The target was an RNA-binding protein from Cytophagales, possibly a single domain of it.

Target sequence: MSYSARNTKSIPMKDAFESFLKVYNLKSKFNETYLVAYWERIMGASIAKRTEKIYIKSGVLFIRLNSAPLSQELLLAKTKLIQLLNTEIGEQVINDVVFI

Starting binder: MSEEVKKQGERAAEEVEELIEENPISSEELKEYLRNGKLFLERFGDDLSPEFKRNFKRILRALERKIEQQ

Predicted structure:
Amino acid sequence: MSYSARNTKSIPMKDAFESFLKVYNLKSKFNETYLVAYWERIMGASIAKRTEKIYIKSGVLFIRLNSAPLSQELLLAKTKLIQLLNTEIGEQVINDVVFI
Amino acid sequence: MSEEVKKQGERAAEEVEELIEENPISSEELKEYLRNGKLFLERFGDDLSPEFKRNFKRILRALERKIEQQ
């Protein structure tokens, strides 16, 4: 049996950076920052322009839009929205969405 | 913060720094991490330990150096 002296020749920078964040229990908080940066890609420029505030607290995604019809439309698709966002985050972080 | 966590944090930061310096990484990916890292410090800096911030800034400087080389 070989001991774990084996070199990992190429650890992707992403994996190493996440491991650094995990030492400090900051991976989820940093991923919130990524969510803000990726929001336009996920939902499109039109929705991003109408988004005044977006953040995660205690597993709940809070969104303020400057369009009530858009908020109602997204609320009707809440289950799909949660699924899309958790897929982008790469883990099951969001349990609910609230429009404020 | 335990002494063990501080040592683990330093080793993890050094590993990230080495990977940035030794491997090809696209300028787009480097710039994305740098932008998001600076935003993270702006939003949460007062809640972050000085030890974390020191190591995190080492990583950001390594990203900046790599971008300048490309």

Every structure and outcome described here was predicted by a model, and none was measured in an experiment.

## Trial 1: E15P and G37P

Binder E15, in helix 1, had no steady contact with the target, and G37, in helix 2, only grazed target F30. With both changed to proline, predicted affinity fell sharply, and the model could no longer place the binder with confidence. Proline lacks the backbone NH that a helix needs, so the edits probably disrupted the fold.

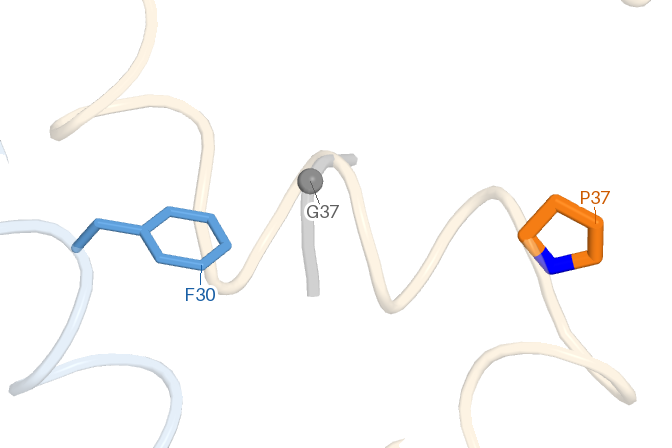
G37P beside target F30, with the variant laid onto the earlier pose, the old residue in gray, the new in orange and the target's in blue. These views use one predicted model apiece and draw its polar contacts as dashes; the text counts only contacts that most of the models share.

## Trial 2: F44H and E51R

In the binder, F44 of helix 2 rested against target K29, and E51 of helix 3 against target Y24. Predicted binding was essentially unchanged, so neither edit was kept. H44 stayed against K29 and added a hydrogen bond to target T33, while R51 hardly reached Y24. A small gain may have offset a small loss.

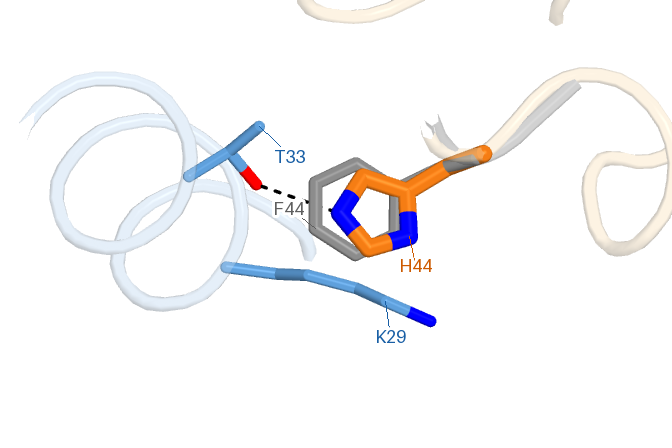
F44H with target K29 and T33, the old binder laid onto the new pose.

## Trial 3: Q8S, L19D and F52Y

Binder Q8 and L19, in helix 1, touched target V23 and I11 respectively, while F52, in helix 3, sat among target F20, L21, Y24 and L26. By the model, the variant was far less likely to bind, and no reliable pose emerged. Burying a charge or a hydroxyl among nonpolar side chains is costly, which makes both L19D and F52Y plausible causes.

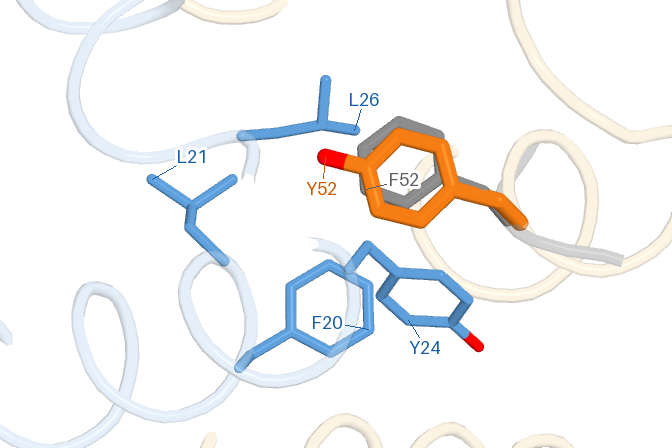
F52Y among target F20, L21, Y24 and L26, the variant laid onto the earlier pose.

## Trial 4: F52Q and I59R

Both edits lay in binder helix 3, where F52 met target F20, L21, Y24 and L26, and I59 covered target F17 and F20. The modelled interface deteriorated severely, leaving the binder's placement uncertain. A polar amide and a charged arginine were probably poor partners for this hydrophobic surface. The starting design remained the running best.

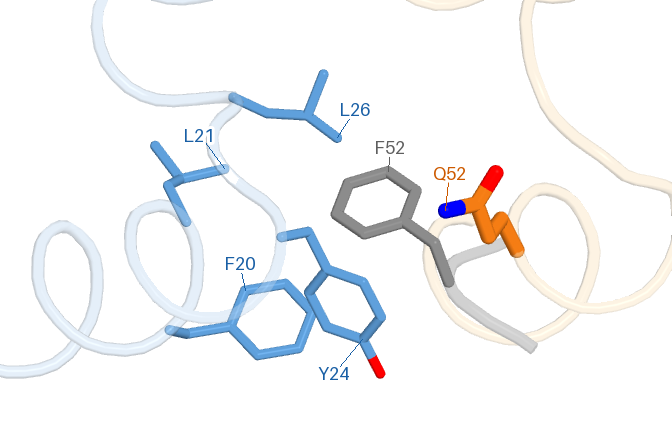
F52Q among target F20, L21, Y24 and L26, the variant laid onto the earlier pose.

## Trial 5: N23Q and N36T

Binder N23, in the loop after helix 1, made no lasting target contact, and N36, in helix 2, leaned on target Y34. Predicted affinity rose, and the variant became the running best.

Q23 hydrogen-bonded to the backbone of target I11 and M13 and lay against P12, while T36 fitted against target F30, T33 and Y34. Binder E32 also gained a salt bridge to target R41, and binder R35 a hydrogen bond to the backbone of target A37. Glutamine's extra methylene may have supplied reach, and threonine's methyl may have suited the aromatic rings, but the two effects were not separated.

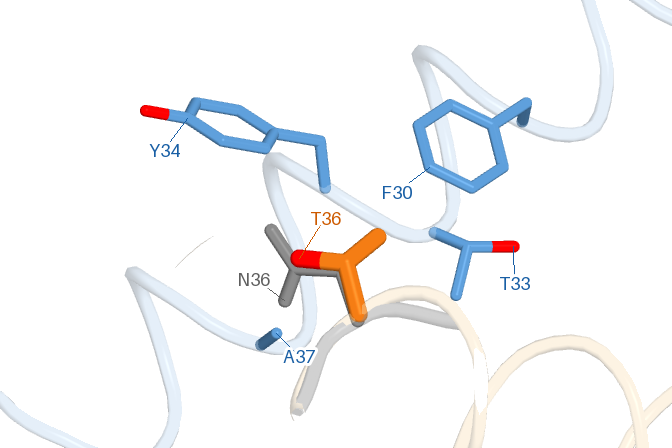
N36T with target F30, T33, Y34 and A37, the old binder laid onto the new pose.

## Trial 6: Y33G, R35F and R43H

Along binder helix 2, Y33 packed against target M13, F17 and F30. R35 bonded to the backbone of target A37 and paired with target E40, and R43 skimmed target T33 and V36. The edits reduced predicted binding. G33 scarcely reached F17, F35 rested on A37 without the polar bonds, and H43 had no steady partner. Removing the tyrosine ring probably left a gap, though the lost arginines could also have mattered.

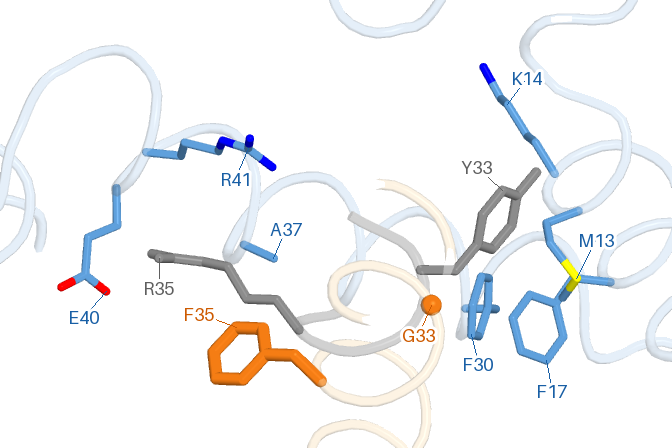
Y33G and R35F with target M13, F17, F30, A37 and E40.

## Trial 7: A13G and D47E

Binder A13, in helix 1, touched target F20, whereas D47, in helix 2, had no regular contact. Predicted affinity held about level, and the edits were not carried forward. G13 gave up most of the contact with F20, and the longer E47 formed a salt bridge with target K29. Either both changes mattered little or they cancelled.

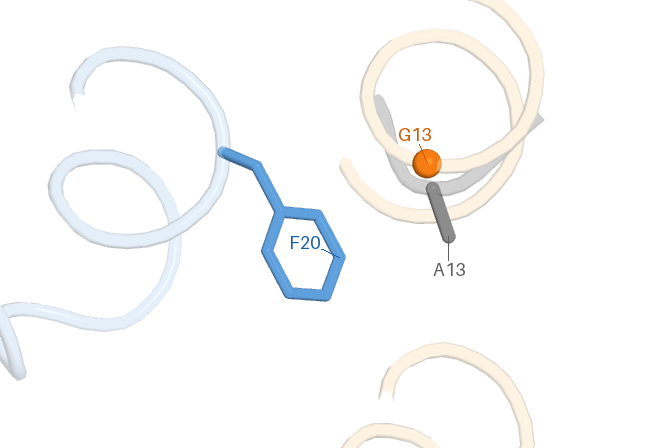
A13G beside target F20.

## Trial 8: Q8E and S49P

Binder Q8 lay against target V23, and S49, in the loop before helix 3, had no steady partner. The modelled interface neither improved nor deteriorated appreciably, so the running best stood. E8, similar in shape to glutamine, still met V23, and P49 made no lasting contact, although binder E51 lost its hold on target Y24. A loop may accept proline more readily than the helices did in trial 1.

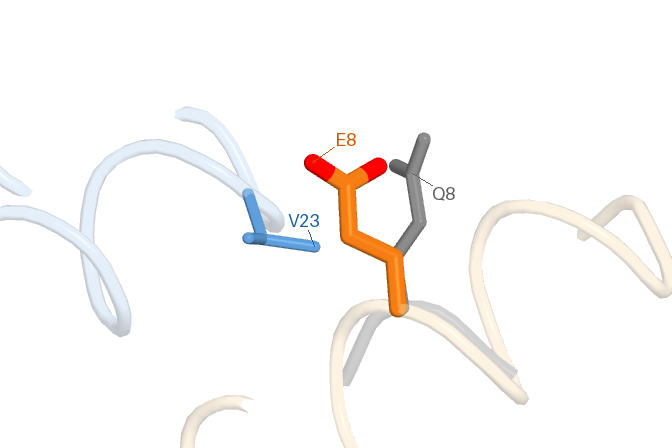
Q8E beside target V23.

## Trial 9: K6R, S27K and F44H

Neither binder K6, in helix 1, nor S27, in helix 2, touched the target consistently, while F44 rested on target K29. Predicted affinity increased greatly, and all three edits passed into the running best.

R6 and K27 still had no steady contacts, and H44 only brushed target K29, E32 and T33. Nearby, binder R43 gained a salt bridge to target E32, while binder M1 left target Y24. These contacts do not readily explain so large a gain, and F44H had been part of a neutral pair in trial 2, so no single edit can take the credit.

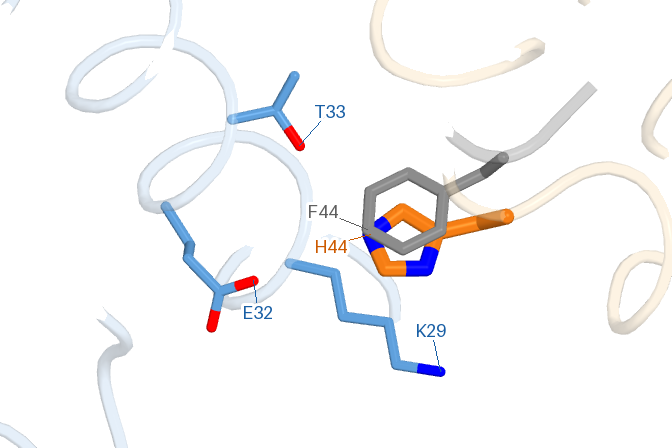
F44H with target K29, E32 and T33.

## Trial 10: E15Q and Q23N

Binder E15 lightly touched target I11 and A16, and Q23 held the backbone of target I11 and M13 while lying against P12. Predicted binding was greatly reduced. Neither new residue kept a steady contact, and the salt bridge from binder R43 to target E32 disappeared. Asparagine carries the same amide as glutamine on a shorter arm, so it probably could not reach the target's loop, in keeping with trial 5.

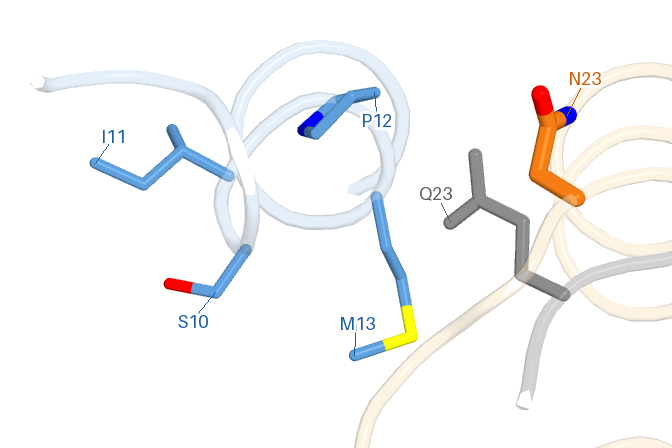
Q23N with target S10, I11, P12 and M13.

## Trial 11: R35H, S49W and I59M

Binder R35 engaged target Y38 and the backbone of A37, S49 had no regular partner, and I59 covered target F17 and F20. By the model, the variant was about as likely to bind as the running best, and it was not adopted. H35 kept only Y38, W49 reached target Y24, and M59 retained both phenylalanines. Methionine apparently supplied the nonpolar surface that isoleucine had offered.

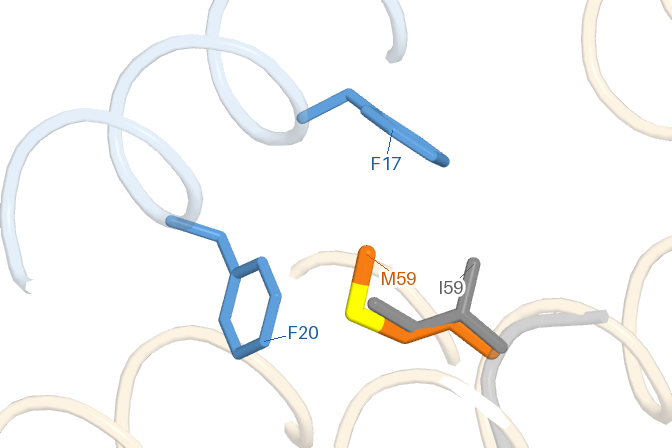
I59M against target F17 and F20.

## Trial 12: F40Q and H44F

In binder helix 2, F40 nestled among target L26, K29, F30 and T33, and H44 grazed target K29, E32 and T33. A large fall in predicted affinity followed. Q40 hydrogen-bonded to T33 and the backbone of F30 but lost L26 and K29, while F44 lay against K29 and T33. Farther away, binder Q23 lost its backbone bonds. The new polar contacts probably could not replace the packing of F40, although undoing F44H may have contributed.

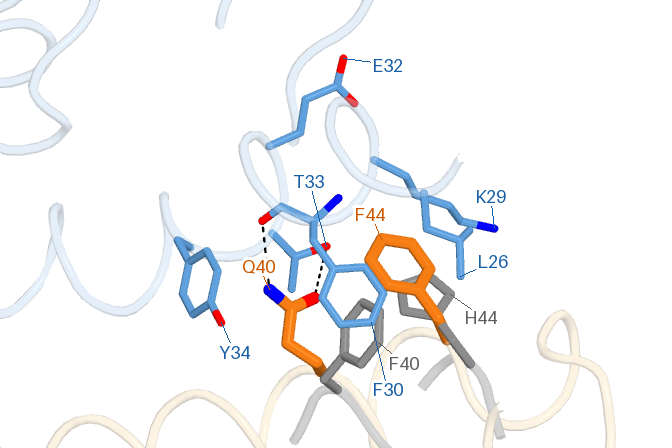
F40Q and H44F with target L26, K29, F30, E32 and T33.

## Trial 13: L19A and Y33L

Binder L19 touched target I11 and M13, and Y33 spanned target M13, F17 and F30. With both side chains made smaller, the modelled interface deteriorated markedly. L33 kept the same partners, but A19 lost I11, and binder V16 and I20 drew away from M13. The packing around that methionine seems to have loosened, which suggests that size matters here as well as hydrophobicity.

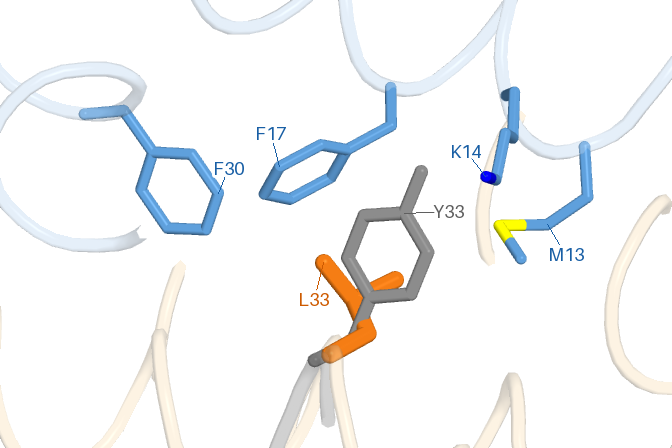
Y33L with target M13, K14, F17 and F30.

## Trial 14: E15D and V16A

In binder helix 1, E15 skimmed target I11 and A16, and V16 sat against target M13, A16 and F17. Predicted affinity decreased. D15 had no steady contact, the new alanine reached only target A16, and binder Q23 lost its backbone bonds. Trimming the valine may have shifted the helix and the loop after it, though E15D was not tested apart.

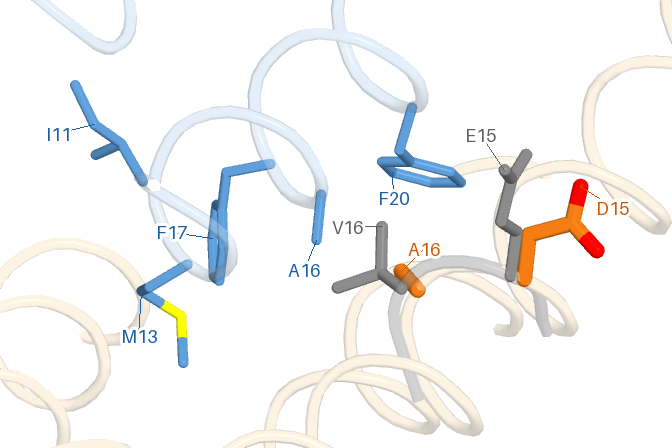
V16A and E15D with target I11, M13, A16, F17 and F20.

## Trial 15: Y33S and I59Y

Binder Y33 and I59 shared target F17, with Y33 also meeting target M13 and F30, and I59 target F20. The model made this variant less likely to bind. S33 fell out of contact, Y59 kept only F17, and the backbone bonds of binder Q23 were again lost. As in trial 6, a small residue at position 33 probably left hydrophobic surface uncovered.

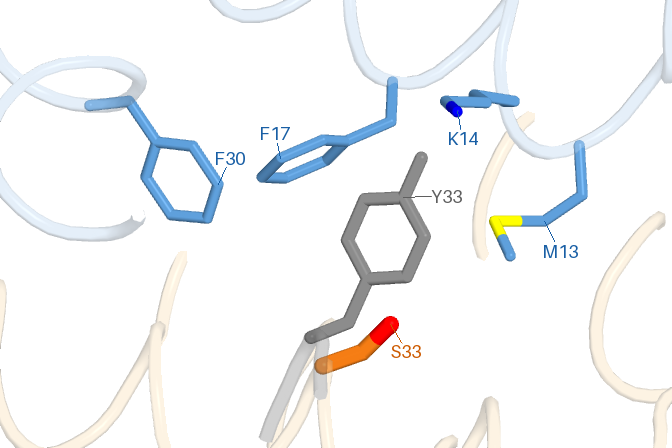
Y33S with target M13, K14, F17 and F30.

## Trial 16: F40Q and L48D

Binder F40 and the loop residue L48 both covered target L26, and F40 also met target K29, F30 and T33. Predicted affinity fell steeply. Q40 again bonded to the backbone of F30, and D48 formed a salt bridge with K29, but neither packed against L26. Together with trial 12, this suggests that added polar bonds are a poor exchange for burial at this patch.

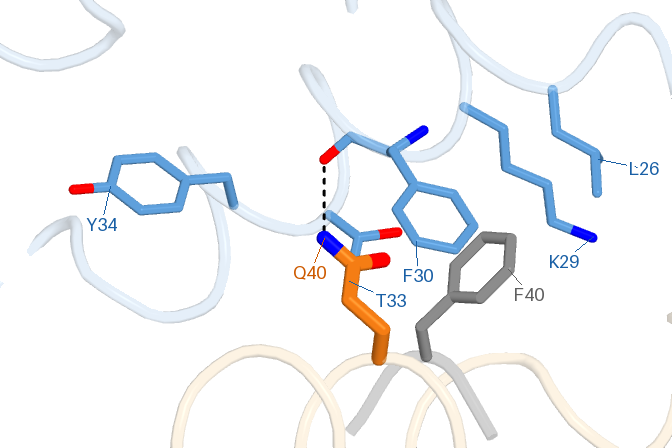
F40Q with target L26, K29, F30, T33 and Y34.

## Trial 17: E32D, N55G and F56M

Binder E32, in helix 2, lay against target Y34 and Y38 and paired with R41. In helix 3, N55 touched target F20 and hydrogen-bonded to Y24, while F56 met target F17, F20 and F30. Predicted binding was reduced. D32 kept the salt bridge and M56 the same aromatic partners, but D32 lost Y34 and G55 lost the bond to Y24. That missing bond, glycine's tendency to weaken helices, or the loss of the F56 ring could each have contributed.

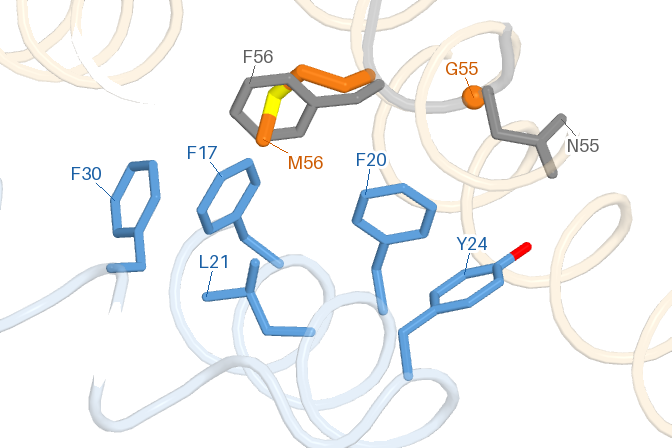
F56M and N55G with target F17, F20, L21, Y24 and F30.

## Trial 18: R35N, F40L and F52W

Binder R35 contacted target A37 and Y38; F40 met target L26, K29, F30 and T33; and F52 met target F20, L21, Y24 and L26. Predicted binding showed no clear change, and the running best was retained. N35 hydrogen-bonded to Y38, L40 kept K29 and T33, and W52 kept all but L21. Leucine lost L26 just as glutamine had, so nonpolar character at position 40 may matter more than that particular contact.

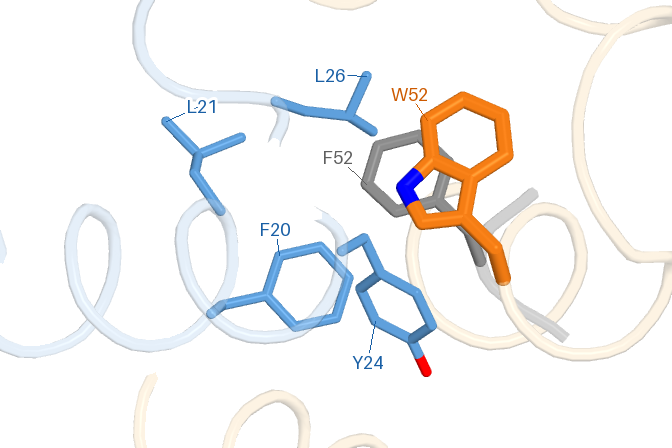
F52W among target F20, L21, Y24 and L26.

## The resulting design

The overall best was the design from trial 9, carrying K6R, N23Q, S27K, N36T and F44H. Its predicted binding was greatly improved over the start, and its interface was modelled with confidence.

Final binder: MSEEVRKQGERAAEEVEELIEEQPISKEELKEYLRTGKLFLERHGDDLSPEFKRNFKRILRALERKIEQQ

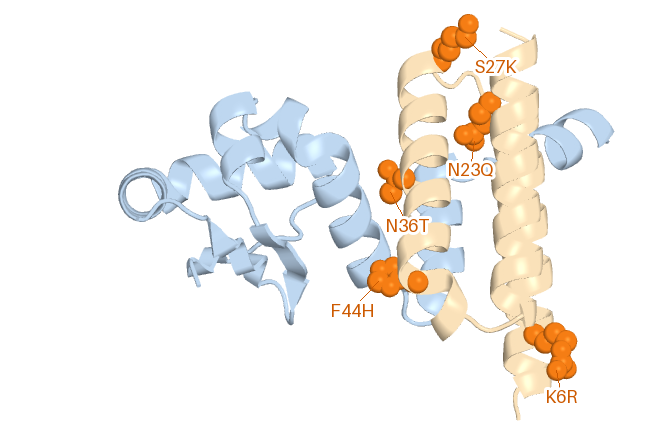
The whole final complex, with the target in pale blue, the binder in pale orange and the side chains that differ from the start as orange spheres.

## What the predictions favor

Because edits always came in groups, preferences at single positions are inferences. The predictions favor broad hydrophobic coverage from all three binder helices. Binder V16, L19 and Y33 supply bulk around target I11, M13 and F17, while binder F40, L48, F52, F56 and I59 cover the surface around target F20, Y24, L26 and F30. Leucine at 40, tryptophan at 52 and methionine at 59 appeared acceptable.

Around this core, the model favors polar side chains long enough to reach a partner, especially binder Q23 against the target's loop backbone. The best design also placed binder T36 against target F30 and Y34, and paired binder E32 with target R41, binder R43 with target E32, and binder N55 with target Y24. Binder R6, K27 and H44 were favored as a set, for unclear reasons.

The predictions argue against proline within the binder's helices, smaller side chains at 16, 19 and 33, and polar or charged replacements in the hydrophobic core, even when these form a new hydrogen bond or salt bridge.